Designing a nanobody against a bacterial Hpt domain

The starting design is a 117-residue nanobody for which the calculation finds no reliable position on its target, a bacterial Hpt domain-containing protein. All structures and changes in binding described here are computed, not measured.

Target sequence: MGTTLDEDITAREAQSTDRPVDLAHLARQTMGSRELEREVLHLFLRQTARVMPRFADPSADRVLLAHILLGSARGIGARQVAAAAERLEQVARVNPRAIERELDDLAEAIETTNSFIRTLVAA

Starting nanobody: QVQLQESGGGLVQPGGSLRLSCAASGFTSRIFMMRWYRQAPGEEREFVAFIRIRRGRTNYADSVKGRFTISRDNGKNTLYLQMNSLKPEDTAVYFCVAVNTFLRESWGQGTQVTVSS

Predicted structure:
């Protein structure tokens, strides 16, 4: 069975608080280092700031942009951003010009998550 | 280029109410969210509330939940903040912010709210 690790990750995600970032996941990914946690969270803030404006360019590869955000979100346990980025990626593969709803949902998830992150890194 | 003009600030006694307005014009890209922030003297800017323009979804800072209501006028691109049960700690300059779909922000100049006996 694929096994207990995949199922364990899913169970932990289901047990997560309402917080936009899964802090237990982040602590595991960073080996409990608070300095590394802050560094990774700052990288996420910069990544979203760099990638989101690129969706305005009609020639941009929207599947790739969504995929980049999906990976970044999974890396810090930002489940809402990951889900929205995955939906955007799926729609963009079929019709990259019809992503308005998914882009709105992604922008909202990112705004919520980044507001939370800013409170963590300001401390 | 989006231009934002806040109004409705003033001096009010504790327990009183005020309604702030923010008129938005000059849109060159779709606005997906509008927010209110505030900044007290010597403090950093603090999130107050947001509203999603198309979906109408709202969210509030814990410090204002149940006392403040964010809303908009569908026909006039005007954002409101109804502030009830005001407290001295609500004293601040209140800023209107428009956020486009690509997460770029435009800020107003702010309007002063003073809650004092």
């Amino acid at each position: 069975m694929g096994t207990t690790l995949d199922e364990d990750i899913t169970a932990r995600e289901a047990q997560s608080t309402d917080r936009p970032v899964d802090l237990a996941h982040l602590a595991r990914q960073t080996m409990g280092s608070r300095e590394l946690e802050r560094e990774v969270l700052h990288l996420f803030l910069r990544q979203t700031a760099r990638v989101m404006p690129r969706f305005a360019d009609p020639s941009a590869d929207r599947v790739l942009l969504a995929h980049i955000l999906l990976g970044s979100a999974r890396g810090i346990g930002a489940r809402q951003v990951a889900a929205a980025a995955e939906r955007l990626e799926q729609v963009a593969r079929v019709n990259p010009r019809a992503i308005e709803r998914e882009l709105d949902d992604l922008a909202e998830a990112i705004e919520t998550t980044n507001s939370f992150i800013r409170t963590l890194v300001a401390a | 280029q989006v231009q934002l003009q806040e109004s409705g600030g003033g001096l009010v006694q504790p327990g009183g109410s005020l309604r702030l307005s923010c008129a938005a014009s000059g849109f060159t890209s779709r606005i997906f969210m509008m927010r209110w922030y505030r900044q007290a003297p010597g403090e950093e800017r603090e999130f107050v509330a947001f509203i999603r323009i198309r979906r109408g979804r709202t969210n509030y800072a814990d410090s204002v939940k149940g006392r403040f209501t964010i809303s908009r006028d569908n026909g006039k691109n005007t954002l409101y903040l109804q502030m009830n049960s005001l407290k001295p700690e609500d004293t601040a300059v209140y800023f209107c912010v428009a956020v486009n779909t690509f997460l770029r922000e435009s800020w107003g100049q702010g309007t002063q709210v003073t809650v004092s006996s």

Residues are numbered sequentially along each chain, not by an antibody scheme. Each variant is compared with the baseline, the best design up to that point.

1. What does F102L do in the binder's CDR3? Result: The variant ranks lower. Neither the phenylalanine nor the leucine version docks reliably, so no contacts can explain the difference. F102 stays.

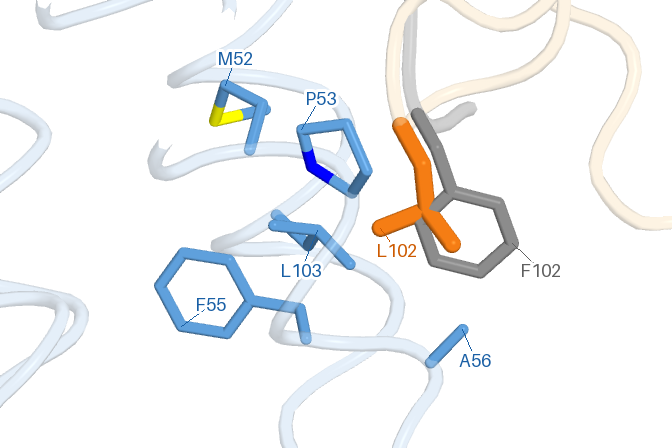
F102L near target M52, P53, F55 and A56, with the old side chain gray, the new one orange and target residues blue. Dashes in these pictures mark polar contacts in a single prediction; the text follows the consensus of the predictions, so the two can differ.

2. How does F32I in CDR1 fare? Result: Predicted affinity increases sharply. The nanobody now takes a well-defined position, with I32 resting against target D104, A107, E108 and E111. A compact, branched side chain probably fits this helical surface better than a ring, touching the alanine and the carbon stems of the acids. F32I enters the baseline.

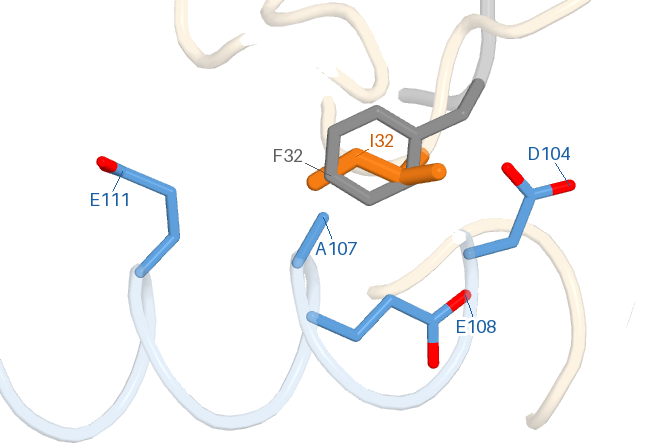
F32I with target D104, A107, E108 and E111.

3. What does F102L do on this baseline? Result: It is strongly disfavored by the calculation. Binder F102 lies against target P53, F55 and A56, whereas the leucine variant has no dependable placement. Hydrophobicity alone seems insufficient here, and the patch may need a broad, flat ring.

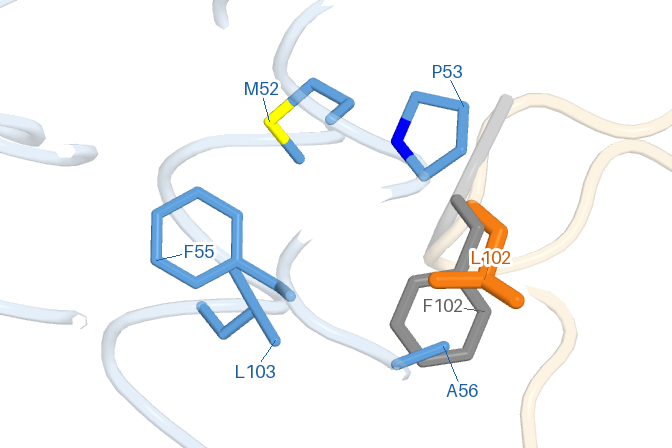
F102L laid onto the earlier design's pose, near target P53, F55 and A56.

4. What follows from R35V in CDR1? Result: The variant ranks far lower. Binder R35 forms a salt bridge with target E111, despite lying near the like charge of target R118. With valine, the docking becomes uncertain, plausibly because a short, neutral side chain cannot pair with the glutamate.

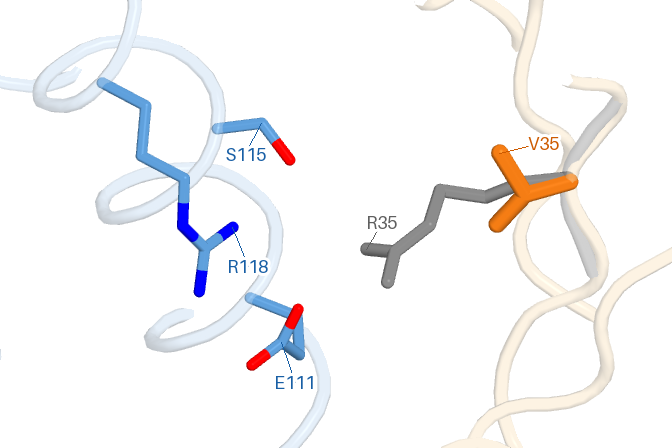
R35V laid onto the earlier design's pose, near target E111 and R118.

5. How does the binder respond to L103Y in CDR3? Result: Predicted affinity decreases steeply. The leucine nestles among target T48, M52, A107, I110 and E111, and tyrosine leaves the complex without a clear arrangement. Its rigid ring and hydroxyl may be too large or too polar for this mostly nonpolar spot.

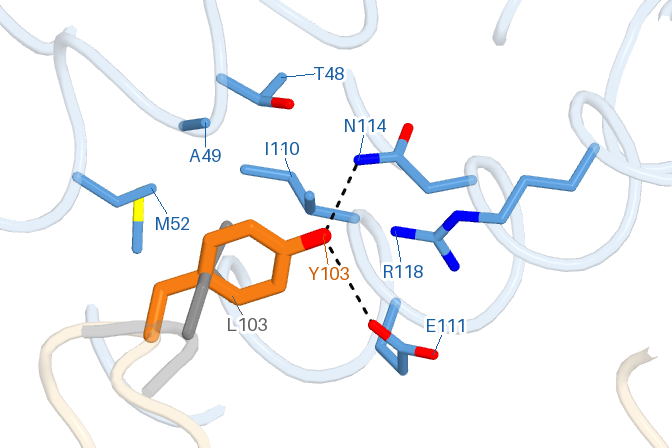
L103Y with target T48, M52, I110 and E111.

6. What is the effect of R54M in CDR2? Result: The calculation strongly disfavors it. Binder R54 makes a salt bridge with target D105 while sitting near target R101. Methionine is also long but carries no charge, and the variant cannot be placed reliably. The attraction to D105 apparently outweighs any repulsion from R101.

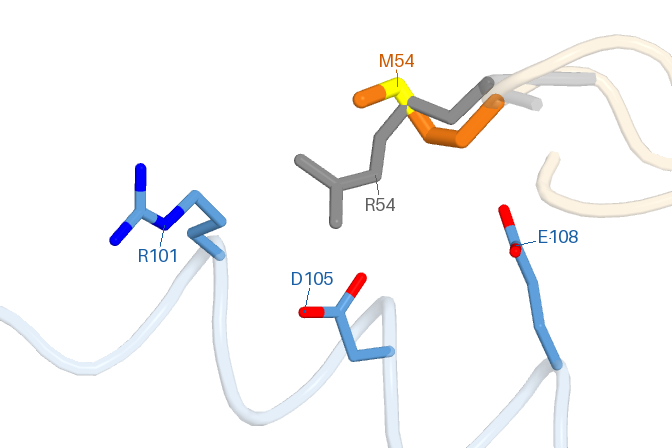
R54M laid onto the earlier design's pose, near target R101, D105 and E108.

7. Where does R52V in CDR2 rank? Result: It ranks much higher. Binder R52 both touches target E108 and forms a salt bridge with it, while valine keeps only the packing. Elsewhere, binder R54 picks up a salt bridge to E108, binder F50 meets target S115, and binder F102 reaches target M52. The smaller side chain may let the surfaces settle together while a neighbor takes over the charge pairing. R52V is carried forward.

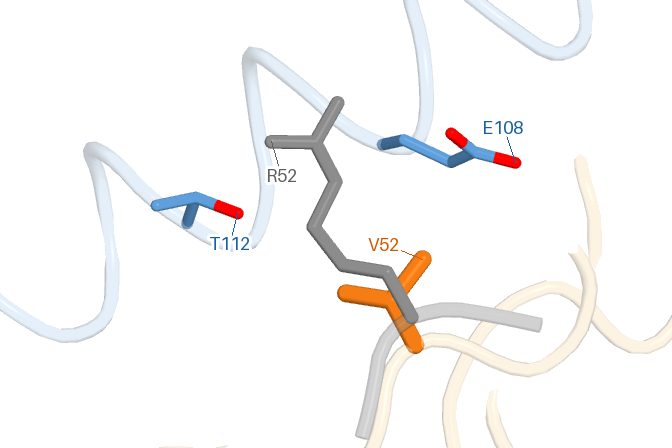
R52V with target E108 and T112.

8. What happens with R35K in CDR1? Result: Predicted affinity increases. Lysine keeps the salt bridge to target E111 and adds packing against it, still close to target R118. Binder R30 gains packing on target D104, although binder I32 loses touch with E111, binder R54 with E108, and binder T101 with target L103. Taken with R35V, this suggests that the position needs a positive charge and that the slimmer lysine fits better. The baseline is now F32I+R52V+R35K.

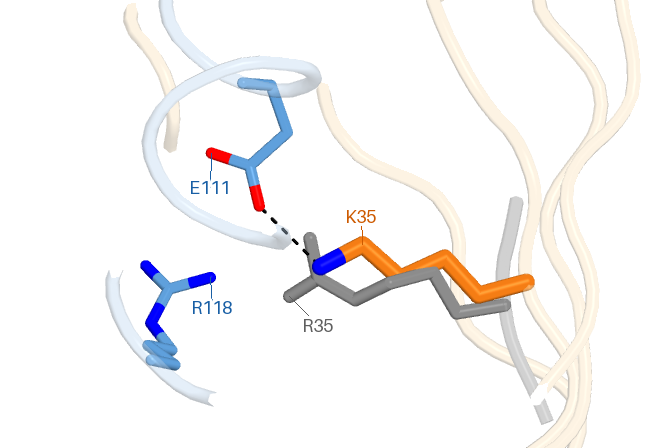
R35K with target E111 and R118.

9. How does I32R in CDR1 compare? Result: It ranks far below the baseline. Isoleucine spans target D104, A107 and E108. Arginine retains only D104 of these, forming salt bridges with it and with target E100. Binder T101 regains target L103, but binder R30 loses its hold on E100 and its packing on D104. The new arginine seems to compete for acids that R30 already serves.

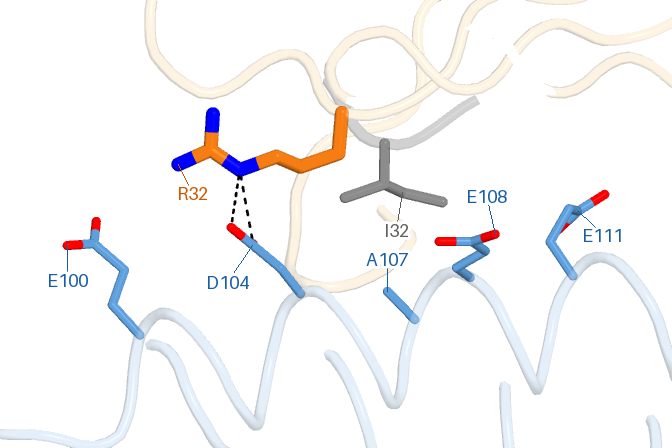
I32R with target E100, D104, A107 and E108.

10. What about I32F, which restores the starting residue? Result: Predicted affinity decreases greatly. The packing of isoleucine on target D104, A107 and E108 gives way to an unsettled complex. Even with V52 and K35 in the binder, the ring appears to be a poor fit.

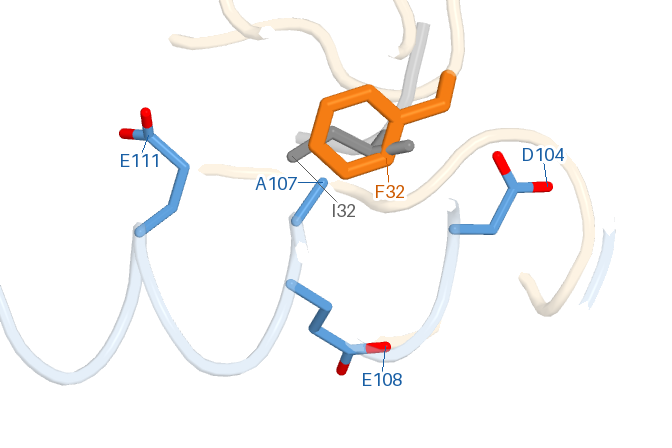
I32F with target D104, A107, E108 and E111.

11. What does R55N change in CDR2? Result: The variant is disfavored by the calculation. Binder R55 forms salt bridges with target D105 and E108, whereas the shorter, neutral asparagine only grazes E108. Binder R54 pairs with E108 and binder T101 touches target L103, while binder R30 loses packing on target D104. These shifts apparently do not make up for the missing charge.

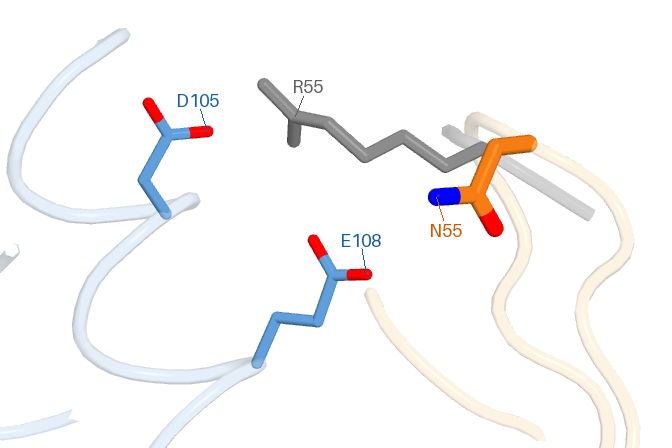
R55N with target D105 and E108.

12. How is I32H in CDR1 ranked? Result: It ranks much lower. Like isoleucine, histidine touches target D104, A107 and E108, and it adds a hydrogen bond to the E108 backbone. Binder F102 gains contact with target L103, but binder R30, F50 and V99 lose packing on target D104, S115 and E111, respectively. The ring may keep its own contacts at the expense of the surrounding fit.

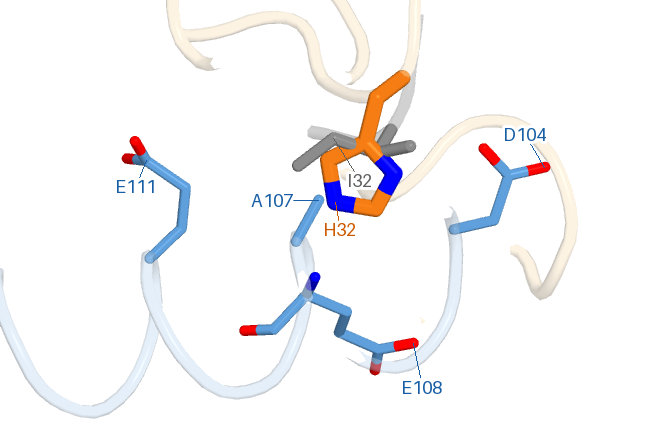
I32H with target D104, A107 and E108.

13. What comes of V99T in CDR3? Result: The ranking is essentially unchanged. Valine and the similarly shaped threonine both rest against target E111, so the added hydroxyl seems to matter little. The baseline keeps V99.

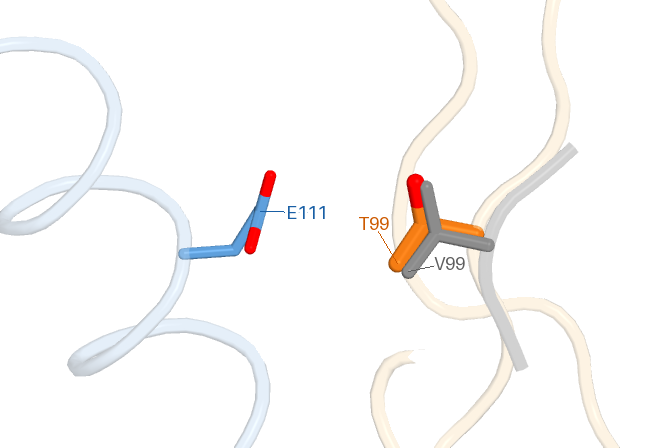
V99T with target E111.

14. How does T101N in CDR3 perform? Result: Predicted affinity stays about level. Asparagine preserves the hydrogen bond from threonine to target D104 and also packs against that residue. Binder F102 gains target L103, while the binder's own L103 loses target T48. Either small polar residue appears adequate, and T101 is retained.

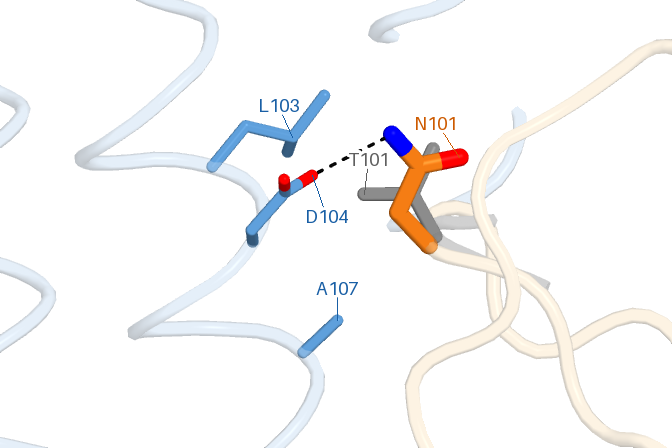
T101N with target L103, D104 and A107.

15. What does the calculation make of F102Y in CDR3? Result: It is neither favored nor disfavored. Tyrosine lies on target F55 and A56 just as phenylalanine does, consistent with the ring being the important feature. F102 remains.

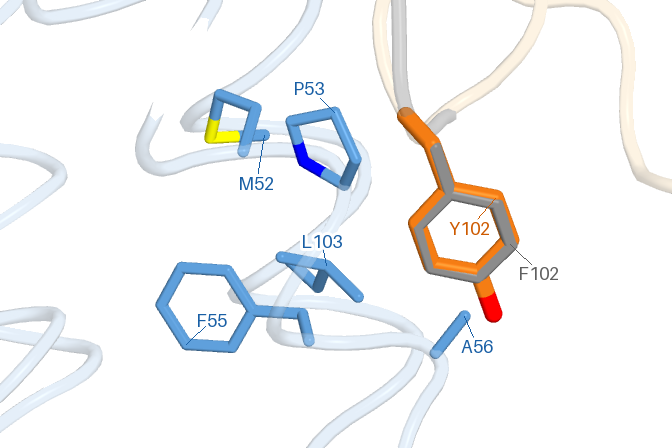
F102Y with target F55 and A56.

16. How does F102P turn out? Result: Predicted affinity decreases markedly. The aromatic contact with target F55 and A56 is replaced by a complex with no trustworthy orientation. Like leucine, proline lacks a flat aromatic face, and it may also distort the loop.

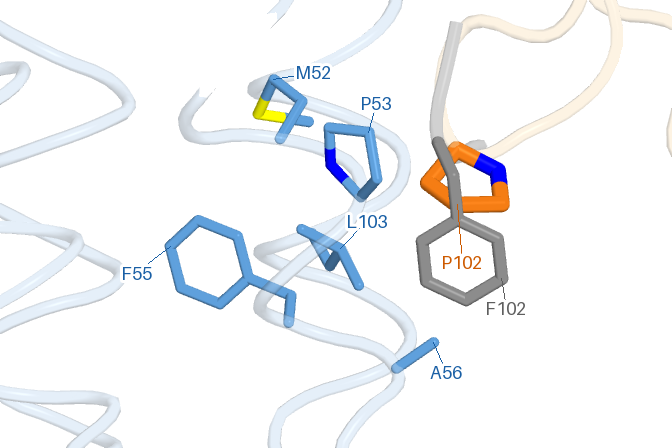
F102P with target F55 and A56.

17. What does I32K do in CDR1? Result: The variant ranks far lower. Lysine packs on target D104 and forms a salt bridge with it, but gives up the contacts of isoleucine with target A107 and E108. Binder T101 touches target L103, while binder R30 loses its D104 salt bridge and its packing on target E100 and D104. As with arginine, the added charge probably displaces an existing partner.

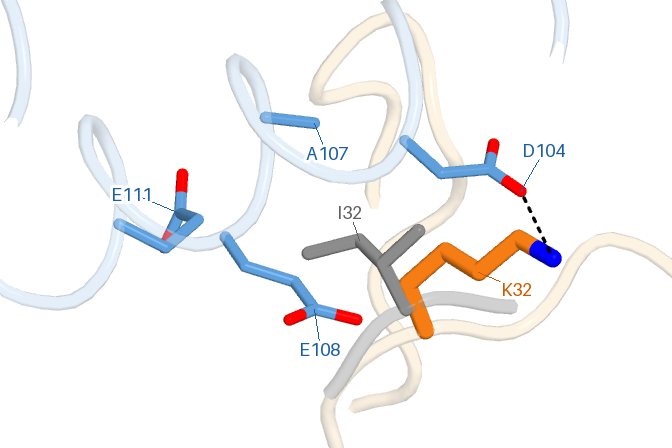
I32K with target D104, A107 and E108.

The best design overall is F32I+R35K+R52V. It ranks far higher than the start, and its interface is predicted with confidence.

Final nanobody: QVQLQESGGGLVQPGGSLRLSCAASGFTSRIIMMKWYRQAPGEEREFVAFIVIRRGRTNYADSVKGRFTISRDNGKNTLYLQMNSLKPEDTAVYFCVAVNTFLRESWGQGTQVTVSS

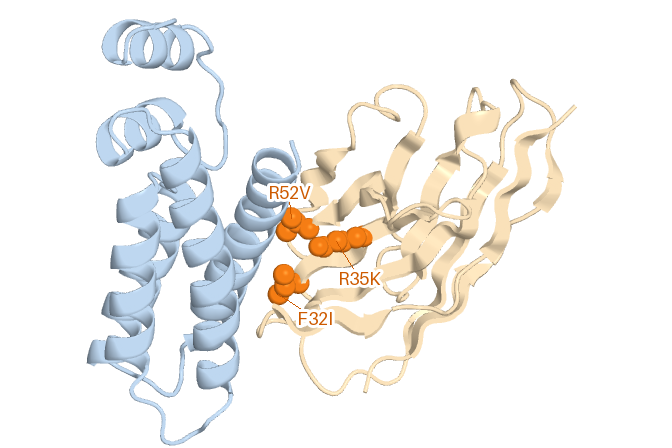
The final complex, with the target pale blue, the binder pale orange and the side chains that differ from the start as orange spheres.

What does this target want from a binder? The predictions favor positive side chains along its acidic helical face: binder K35 at target E111, R54 at D105, and R55 at D105 and E108. Binder R30 pairs with target E100 and D104, though it is never substituted. Among these charges, compact nonpolar residues are favored, with binder I32 over target A107 and binder V52 against target E108.

In CDR3, the calculation favors phenylalanine or tyrosine at 102 against target F55 and A56, and leucine at 103 against target T48, M52, A107 and I110. Binder position 99 accepts valine or threonine, and 101 accepts threonine or asparagine as a hydrogen-bond partner for target D104.

The predictions argue against rings or positive charges at binder position 32, loss of charge at 35, 54 or 55, leucine or proline at 102, and tyrosine at 103. Even on this acidic surface, an extra salt bridge can be disfavored when it comes at the cost of packing or of a neighbor's pairing.